# Nanobody mutations against an OmpA-like domain

The target is an OmpA-like domain-containing protein from Verrucomicrobia subdivision 6.

Target sequence: MRVEGHTDSDPIASVLAQYYPTNWELSTARAAAAVRTLQATGMVPAERLAAVGYGDSHPVAPNDTVEGKAKNRRVEIIFKPIPKP

Starting nanobody binder, numbered sequentially along the chain: QVQLVESVGGLVQPGDSLRLSCAASGPGVNDYSIAWFRQVPGKEREFVSHIDGESLLEYADSVEGRFTISRDSAKRTVYLQMNTLAPEDTAAYYCAAGPPFIINWYLAEYYDSWGQGTLVTVSS

Structure prediction before any mutation:
Amino acid sequence: MRVEGHTDSDPIASVLAQYYPTNWELSTARAAAAVRTLQATGMVPAERLAAVGYGDSHPVAPNDTVEGKAKNRRVEIIFKPIPKP
Amino acid sequence: QVQLVESVGGLVQPGDSLRLSCAASGPGVNDYSIAWFRQVPGKEREFVSHIDGESLLEYADSVEGRFTISRDSAKRTVYLQMNTLAPEDTAAYYCAAGPPFIINWYLAEYYDSWGQGTLVTVSS
């Protein structure tokens, strides 16, 4: 299971930049938070989880509207096929 | 930086509901995590609820099932719906903003900005 984090295109606020310098770090942290939540359920083993950040590079809506930016601030869960021996 | 304004609280009866709002302003406000804390005079602030991103939600055990946190990013506002209120819910309620996606969301020290607080009184 691959957990993909995304952001809108807004620059990181200066106060938050000490934690997340760019949307790459923020998107990756978003994915990691979702992985921790999934792992805490006990329903998905850790070896089947991966967190990936895409920054703002994969928008699903326009970044010039409030509604579009809200849709881009998201996590996507991708089910990976089980590799065959 | 981020400024937070809580809605007016109130005096209610046991079993009543009340909704608090936390209006946030400032640069990047929708990226912040938002939490509610409450404080009874003479006691430390107690974690109530937390929202991160659009849908990562946490609740203190004492309020889970009765309280609901939600976020409206278009209005830059976080809501705390408090149902089935009891006298032990009487407190000053504070909203707070901090860095998103941290593991210690329940600790007040990780929140950089705080509202002035609003009093909720549930009669005994």
């Amino acid at each position: 299971m691959r957990v993909e984090g995304h952001t809108d295109s807004d620059p990181i606020a200066s106060v938050l930049a000490q934690y997340y310098p760019t949307n790459w770090e923020l998107s990756t942290a978003r994915a990691a938070a979702a992985v921790r939540t999934l792992q805490a359920t006990g329903m998905v083993p850790a070896e089947r989880l991966a967190a990936v950040g895409y920054g703002d590079s994969h928008p699903v809506a326009p970044n010039d509207t409030v509604e579009g930016k809200a849709k881009n601030r998201r996590v996507e869960i991708i089910f990976k096929p089980i590799p065959k021996p | 930086q981020v400024q937070l304004v809580e809605s007016v609280g109130g005096l209610v009866q046991p079993g009543d509901s009340l909704r608090l709002s936390c209006a946030a302003s400032g640069p990047g406000v929708n990226d912040y995590s938002i939490a509610w804390f409450r404080q009874v005079p003479g006691k430390e602030r107690e974690f109530v609820s937390h929202i991160d991103g659009e849908s990562l939600l946490e609740y203190a055990d004492s309020v889970e099932g009765r309280f609901t946190i939600s976020r409206d990013s278009a209005k830059r506002t976080v809501y705390l719906q408090m149902n089935t209120l009891a006298p032990e819910d009487t407190a000053a309620y504070y909203c707070a903003a901090g860095p998103p996606f941290i593991i210690n969301w329940y600790l007040a020290e990780y929140y950089d900005s705080w509202g002035q607080g609003t009093l909720v009184t549930v009669s005994s």

All structures and binding effects here are computed predictions that only experiments could confirm.

## Y to I at position 32

Q: What is this mutant's predicted effect on binding?

A: Decline, and a steep one. In the starting design, our first reference, the binder's Y32 in CDR1 rests against target L16. With isoleucine, no reliable complex emerges, suggesting that a branched hydrophobic chain cannot replace the flat ring. Y32 stays.

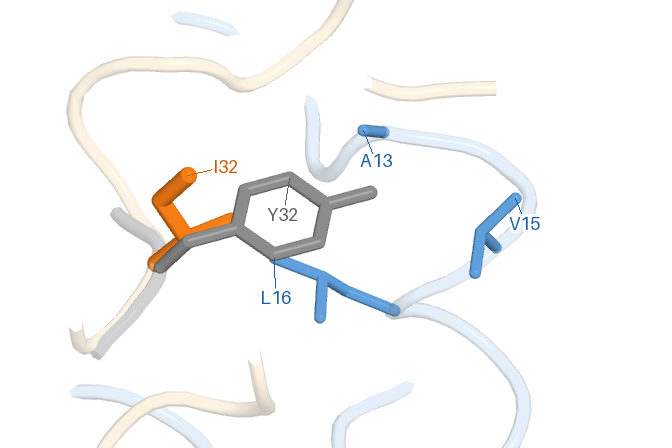
Y to I at position 32, overlaid on the reference pose, with the old side chain gray, the new one orange and target A13, V15 and L16 blue. Dashes in these pictures mark polar contacts in a single prediction; the description keeps to bonds found in a majority of the models.

## P to S at position 100

Q: Does this mutation disrupt the predicted association with the target?

A: Yes, severely. The binder's P100 in CDR3 nestles against target L16 and Y20, and its backbone hydrogen-bonds to Y20. The serine mutant cannot be placed confidently, perhaps because it gives up proline's nonpolar surface and rigidity. P100 stays.

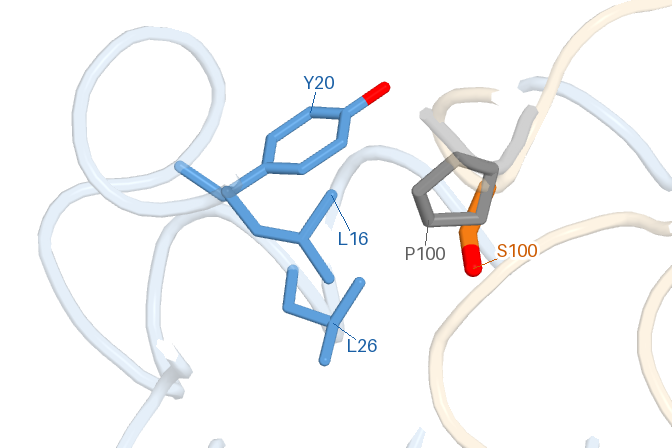
P to S at position 100, overlaid on the reference pose, near target L16, Y20 and L26.

## N to E at position 30, D to V at position 112

Q: Is predicted binding worse or better with this pair?

A: Better, and it becomes the reference. In CDR1, E30 lies against target R73 as asparagine did, now offering an opposite charge. In CDR3, D112 grazed target V15 and Y19, whereas the nonpolar V112 grazes only V15. Binder D31 gains contact with target L26, while R73 loses a salt bridge to binder E54 and a hydrogen bond to binder S73. Either mutation could account for the gain.

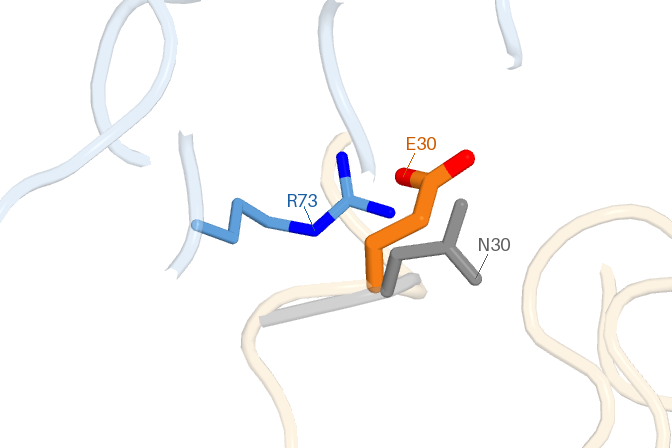
N to E at position 30, beside target R73.

## D to E at position 31, P to T at position 99

Q: Is it correct that this mutant is predicted to outbind the reference?

A: Incorrect; it falls far short, with no dependable pose. The binder's D31 in CDR1 touches target L26 and sits near the like-charged target D8, while P99 in CDR3 leans on target Y19. A longer acid or a more polar, flexible CDR3 could be responsible. Neither mutation is kept.

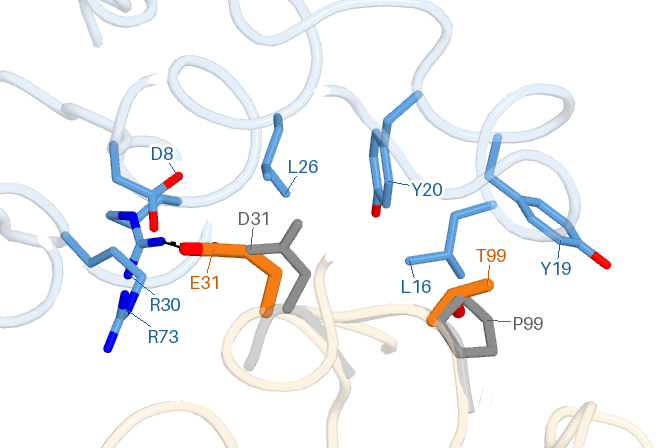
D to E at position 31 and P to T at position 99, with target D8, Y19 and L26.

## P to V at position 99

Q: What happens to predicted binding if we go with this mutation?

A: It improves. Proline reached only target Y19, but valine meets both Y19 and Y20, and binder Y32 adds contact with target A13. A compact hydrophobic side chain appears to suit these two aromatic rings. V99 joins the reference.

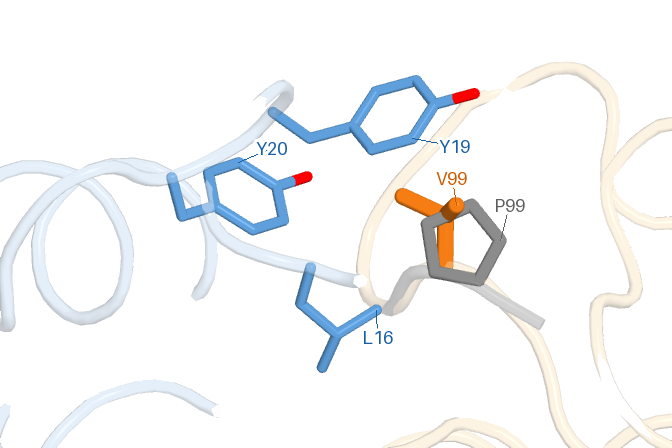
P to V at position 99, near target L16, Y19 and Y20.

## E to N at position 30, G to S at position 98

Q: Which word describes the predicted binding consequence?

A: Decline. N30 still touches target R73, which regains its bonds to binder E54 and S73. In CDR3, G98 brushed target L16, but serine makes no lasting contact. Binder V99 picks up L16, while binder D31, Y32 and V112 lose their contacts with target L26, A13 and V15, respectively. The restored polar bonds apparently do not compensate, and the reference stands.

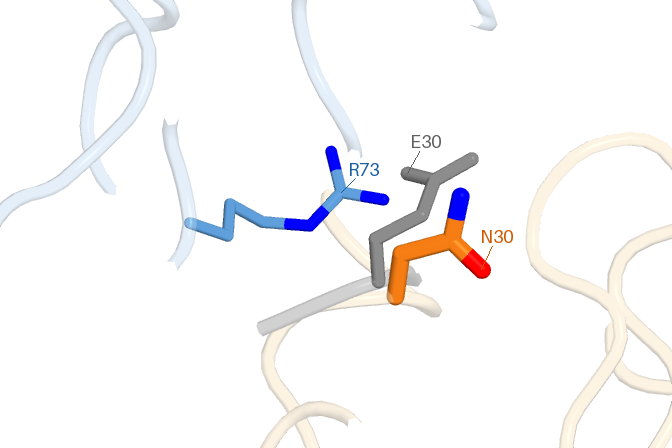
E to N at position 30, beside target R73.

## P to G at position 100

Q: Is the modelled association disrupted by this mutation?

A: Yes, badly, and no convincing pose remains. Glycine has no side chain to lay against target L16 and Y20, and its flexibility may unsettle the backbone hydrogen bond to Y20. As with serine, the likely lesson is that the binder needs proline's shape here, so P100 remains.

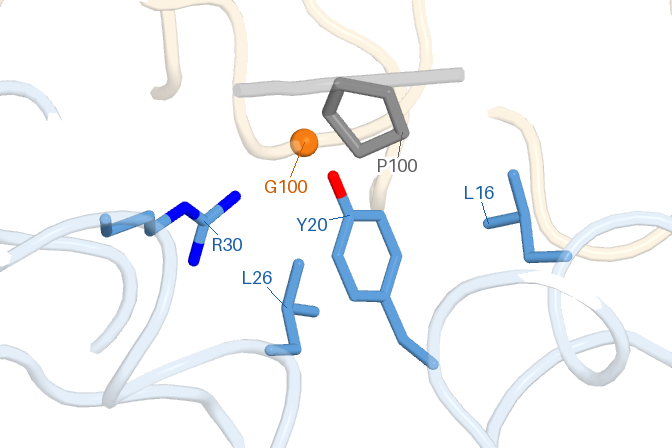
P to G at position 100, with target L16, Y20, L26 and R30.

## D to N at position 31, V to Y at position 99

Q: Is computed binding worse or better with these mutations?

A: Much worse, with no trustworthy placement. Asparagine removes the binder's negative charge near target D8, which sounds helpful, but tyrosine adds a bulky ring where valine fitted against target Y19 and Y20. Crowding is plausible, though the two effects cannot be separated. Both mutations are dropped.

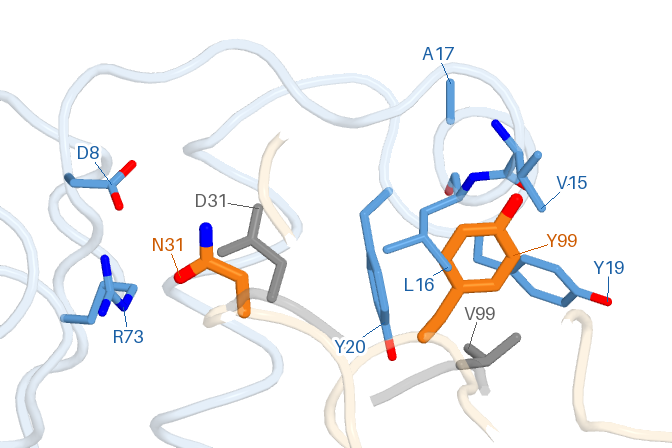
D to N at position 31 and V to Y at position 99, overlaid on the reference pose, near target D8, Y19 and Y20.

## Y to F at position 110

Q: Would it be correct to expect this mutant to outperform the reference?

A: Incorrect; predicted binding is on par. The binder's Y110 in CDR3 only skims target Y19, and phenylalanine has no persistent contact. The hydroxyl seems to contribute little, and the reference keeps Y110.

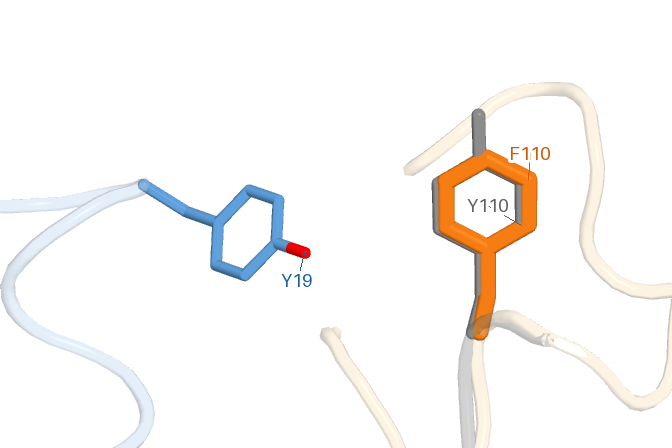
Y to F at position 110, near target Y19.

## E to Q at position 30, I to E at position 103

Q: What happens to modelled binding with this pair?

A: Nothing really; it is roughly unchanged. Q30 keeps the contact with target R73 and adds a hydrogen bond to target D10. In CDR3, E103 lies against target R36 as isoleucine did, with no salt bridge evident. Unless the effects cancel, neither position demands a particular charge. The pair is not adopted.

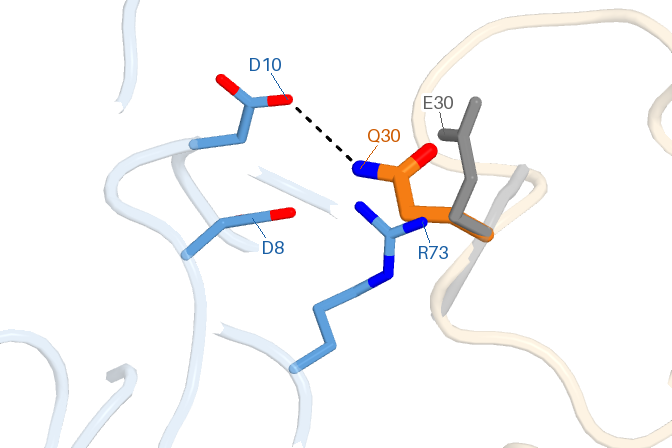
E to Q at position 30, with target D8, D10 and R73.

## V to K at position 99

Q: What verdict sums up the predicted effect on binding?

A: Decline, by a wide margin. Lysine still reaches target Y19 and Y20, but binder Y32 loses target A13 and binder V112 loses target V15. A long, charged chain probably sits poorly here and disturbs neighboring contacts. V99 stays.

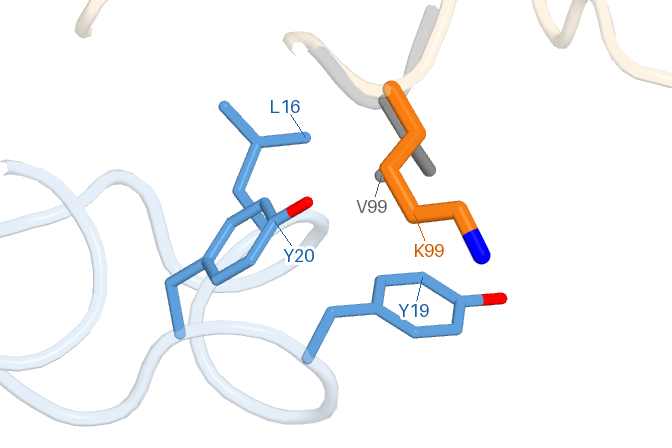
V to K at position 99, near target L16, Y19 and Y20.

## D to S at position 31, G to T at position 98

Q: Do these mutations disrupt the computed association?

A: Yes, strongly; the binder has no reliable pose. Serine shortens and neutralizes the side chain that touched target L26, while threonine adds a branch where glycine barely met target L16. Position 98 may have little room, but either mutation could be at fault. Neither is retained.

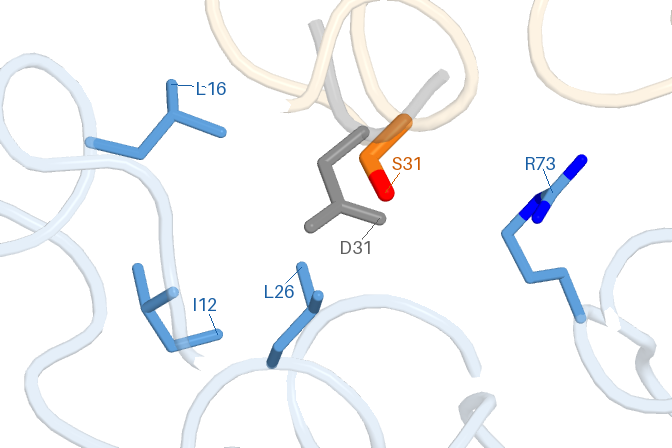
D to S at position 31, with target I12, L16, L26 and R73.

## V to W at position 99, I to W at position 102

Q: Should we expect worse or better binding from this mutant?

A: Worse. W99 adds target L16 to valine's Y19 and Y20 contacts. Also in CDR3, I102 only brushed target Y20 and R36, whereas W102 presses on Y19. Binder P100 gains target L26, but binder Y32 loses target A13. The large rings may shift the fit, so extra contact need not help. The reference is unchanged.

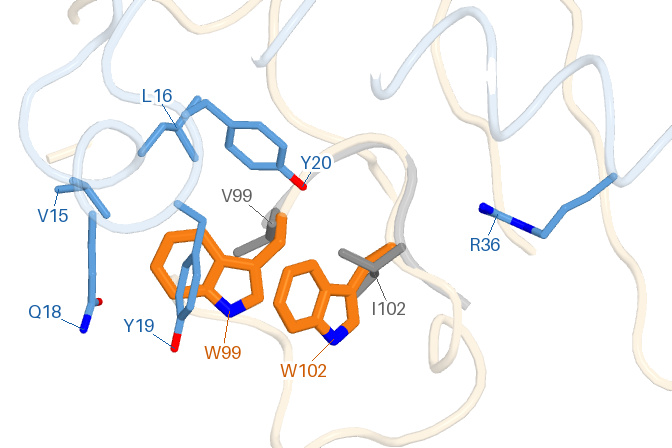
V to W at position 99 and I to W at position 102, near target L16, Y19, Y20 and R36.

## L to I at position 56, I to P at position 103

Q: Is it correct that this mutant beats the reference in predicted binding?

A: Correct, and both mutations carry forward. In CDR2, L56 touched target A33, while I56 covers A33 and A34. P103 preserves the contact with target R36. Binder Y110 settles against target Y19, and binder D31 leaves target L26. A closer fit on the helical alanines or a stiffer CDR3 could explain the gain.

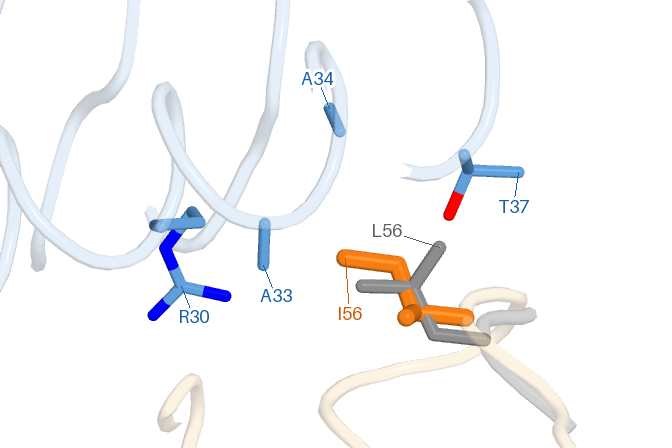
L to I at position 56, with target R30, A33, A34 and T37.

## E to N at position 30

Q: What happens to predicted binding with this mutation alone?

A: It gets weaker. Asparagine still touches target R73, but binder Y110 loses target Y19. This isolates an advantage of glutamate over asparagine. Charge may help, although glutamine's showing in the earlier pair suggests that length matters too. E30 stays.

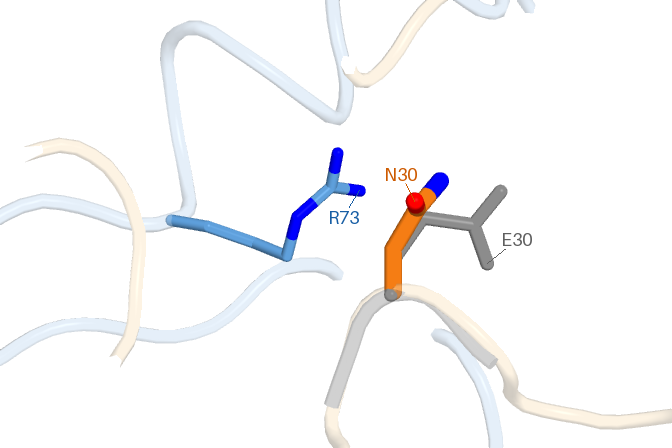
E to N at position 30, next to target R73.

## Y to H at position 32

Q: What change in binding is predicted?

A: None, or close to it. Histidine keeps tyrosine's contact with target L16 and gives up A13, while binder D31 regains target L26. A smaller flat ring seems sufficient, though the reference retains Y32.

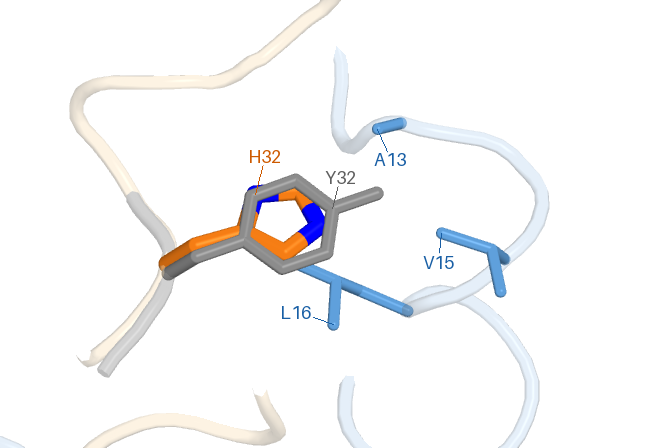
Y to H at position 32, near target A13, V15 and L16.

## Y to K at position 32

Q: Does this mutation disrupt the expected association?

A: Yes, drastically, leaving no credible pose. Lysine replaces the ring that lay on target A13 and L16 with a flexible, charged chain, probably a poor match for that nonpolar patch. The mutation is discarded.

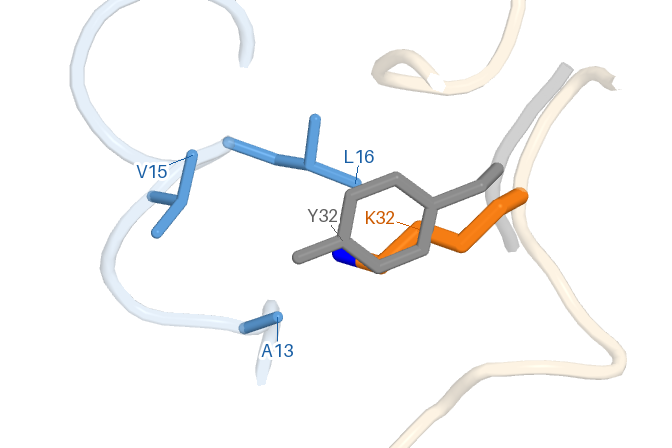
Y to K at position 32, overlaid on the reference pose, near target A13, V15 and L16.

## E to D at position 58

Q: Is modelled binding worse or better with this mutation?

A: Better, so D58 enters the reference. This CDR2 mutation keeps the charge and shortens the side chain. Neither residue touches the target consistently, so the contacts do not explain the gain.

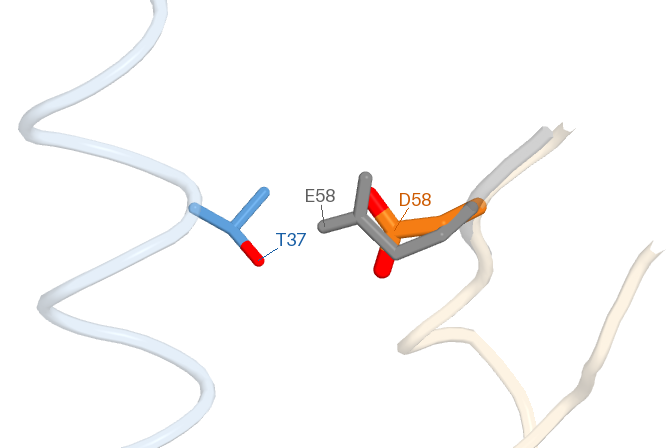
E to D at position 58, with target T37.

## Y to W at position 32

Q: Is it correct to say that this mutant is predicted to bind better than the reference?

A: Incorrect; it underperforms badly. Tryptophan keeps target L16 but trades A13 for V15, and binder V112 loses its own contact with V15. Since histidine is tolerated despite losing A13, the likelier problem is the double ring's bulk. Y32 stays.

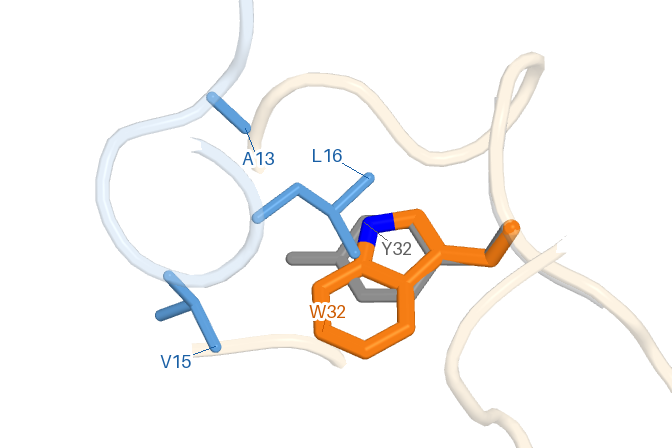
Y to W at position 32, near target A13, V15 and L16.

## What this target wants from a binder

The best design has a confidently modelled interface and is predicted to bind far better than the start. It carries E30, I56, D58, V99, P103 and V112.

Final sequence: QVQLVESVGGLVQPGDSLRLSCAASGPGVEDYSIAWFRQVPGKEREFVSHIDGESILDYADSVEGRFTISRDSAKRTVYLQMNTLAPEDTAAYYCAAGVPFIPNWYLAEYYVSWGQGTLVTVSS

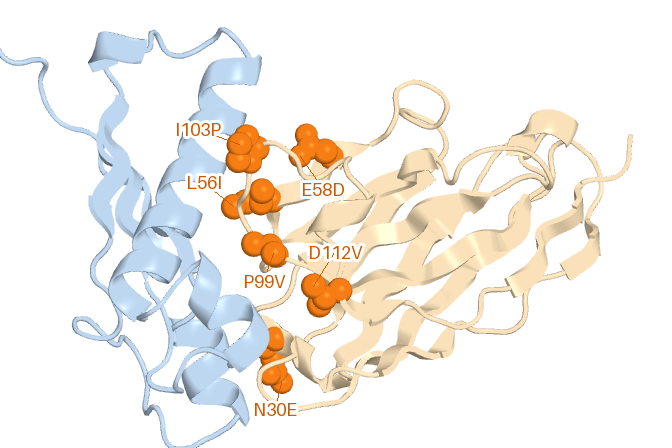
The final complex, with the target pale blue, the binder pale orange and side chains that differ from the start as orange spheres.

The predictions favor a closely fitted, largely nonpolar interface. On the binder, they favor a single aromatic ring at position 32 against target L16, compact valine at 99 against Y19 and Y20, and proline at 100 against L16 and Y20. Binder F101, never mutated, spans target L26, A29, R30 and A33 and hydrogen-bonds through its backbone to R36.

Around this core, the predictions prefer glutamate to asparagine at binder position 30, beside target R73, and aspartate to glutamate at 58. Binder I56 on target A33 and A34, P103 on R36 and V112 on V15 all arrive in favorable pairs, so their individual value is uncertain.

The predictions argue against isoleucine, lysine or tryptophan at binder position 32, serine or glycine at 100, and lysine at 99. Large rings at 99 and replacements of D31 or G98 also fare poorly, though they are tested only alongside other mutations.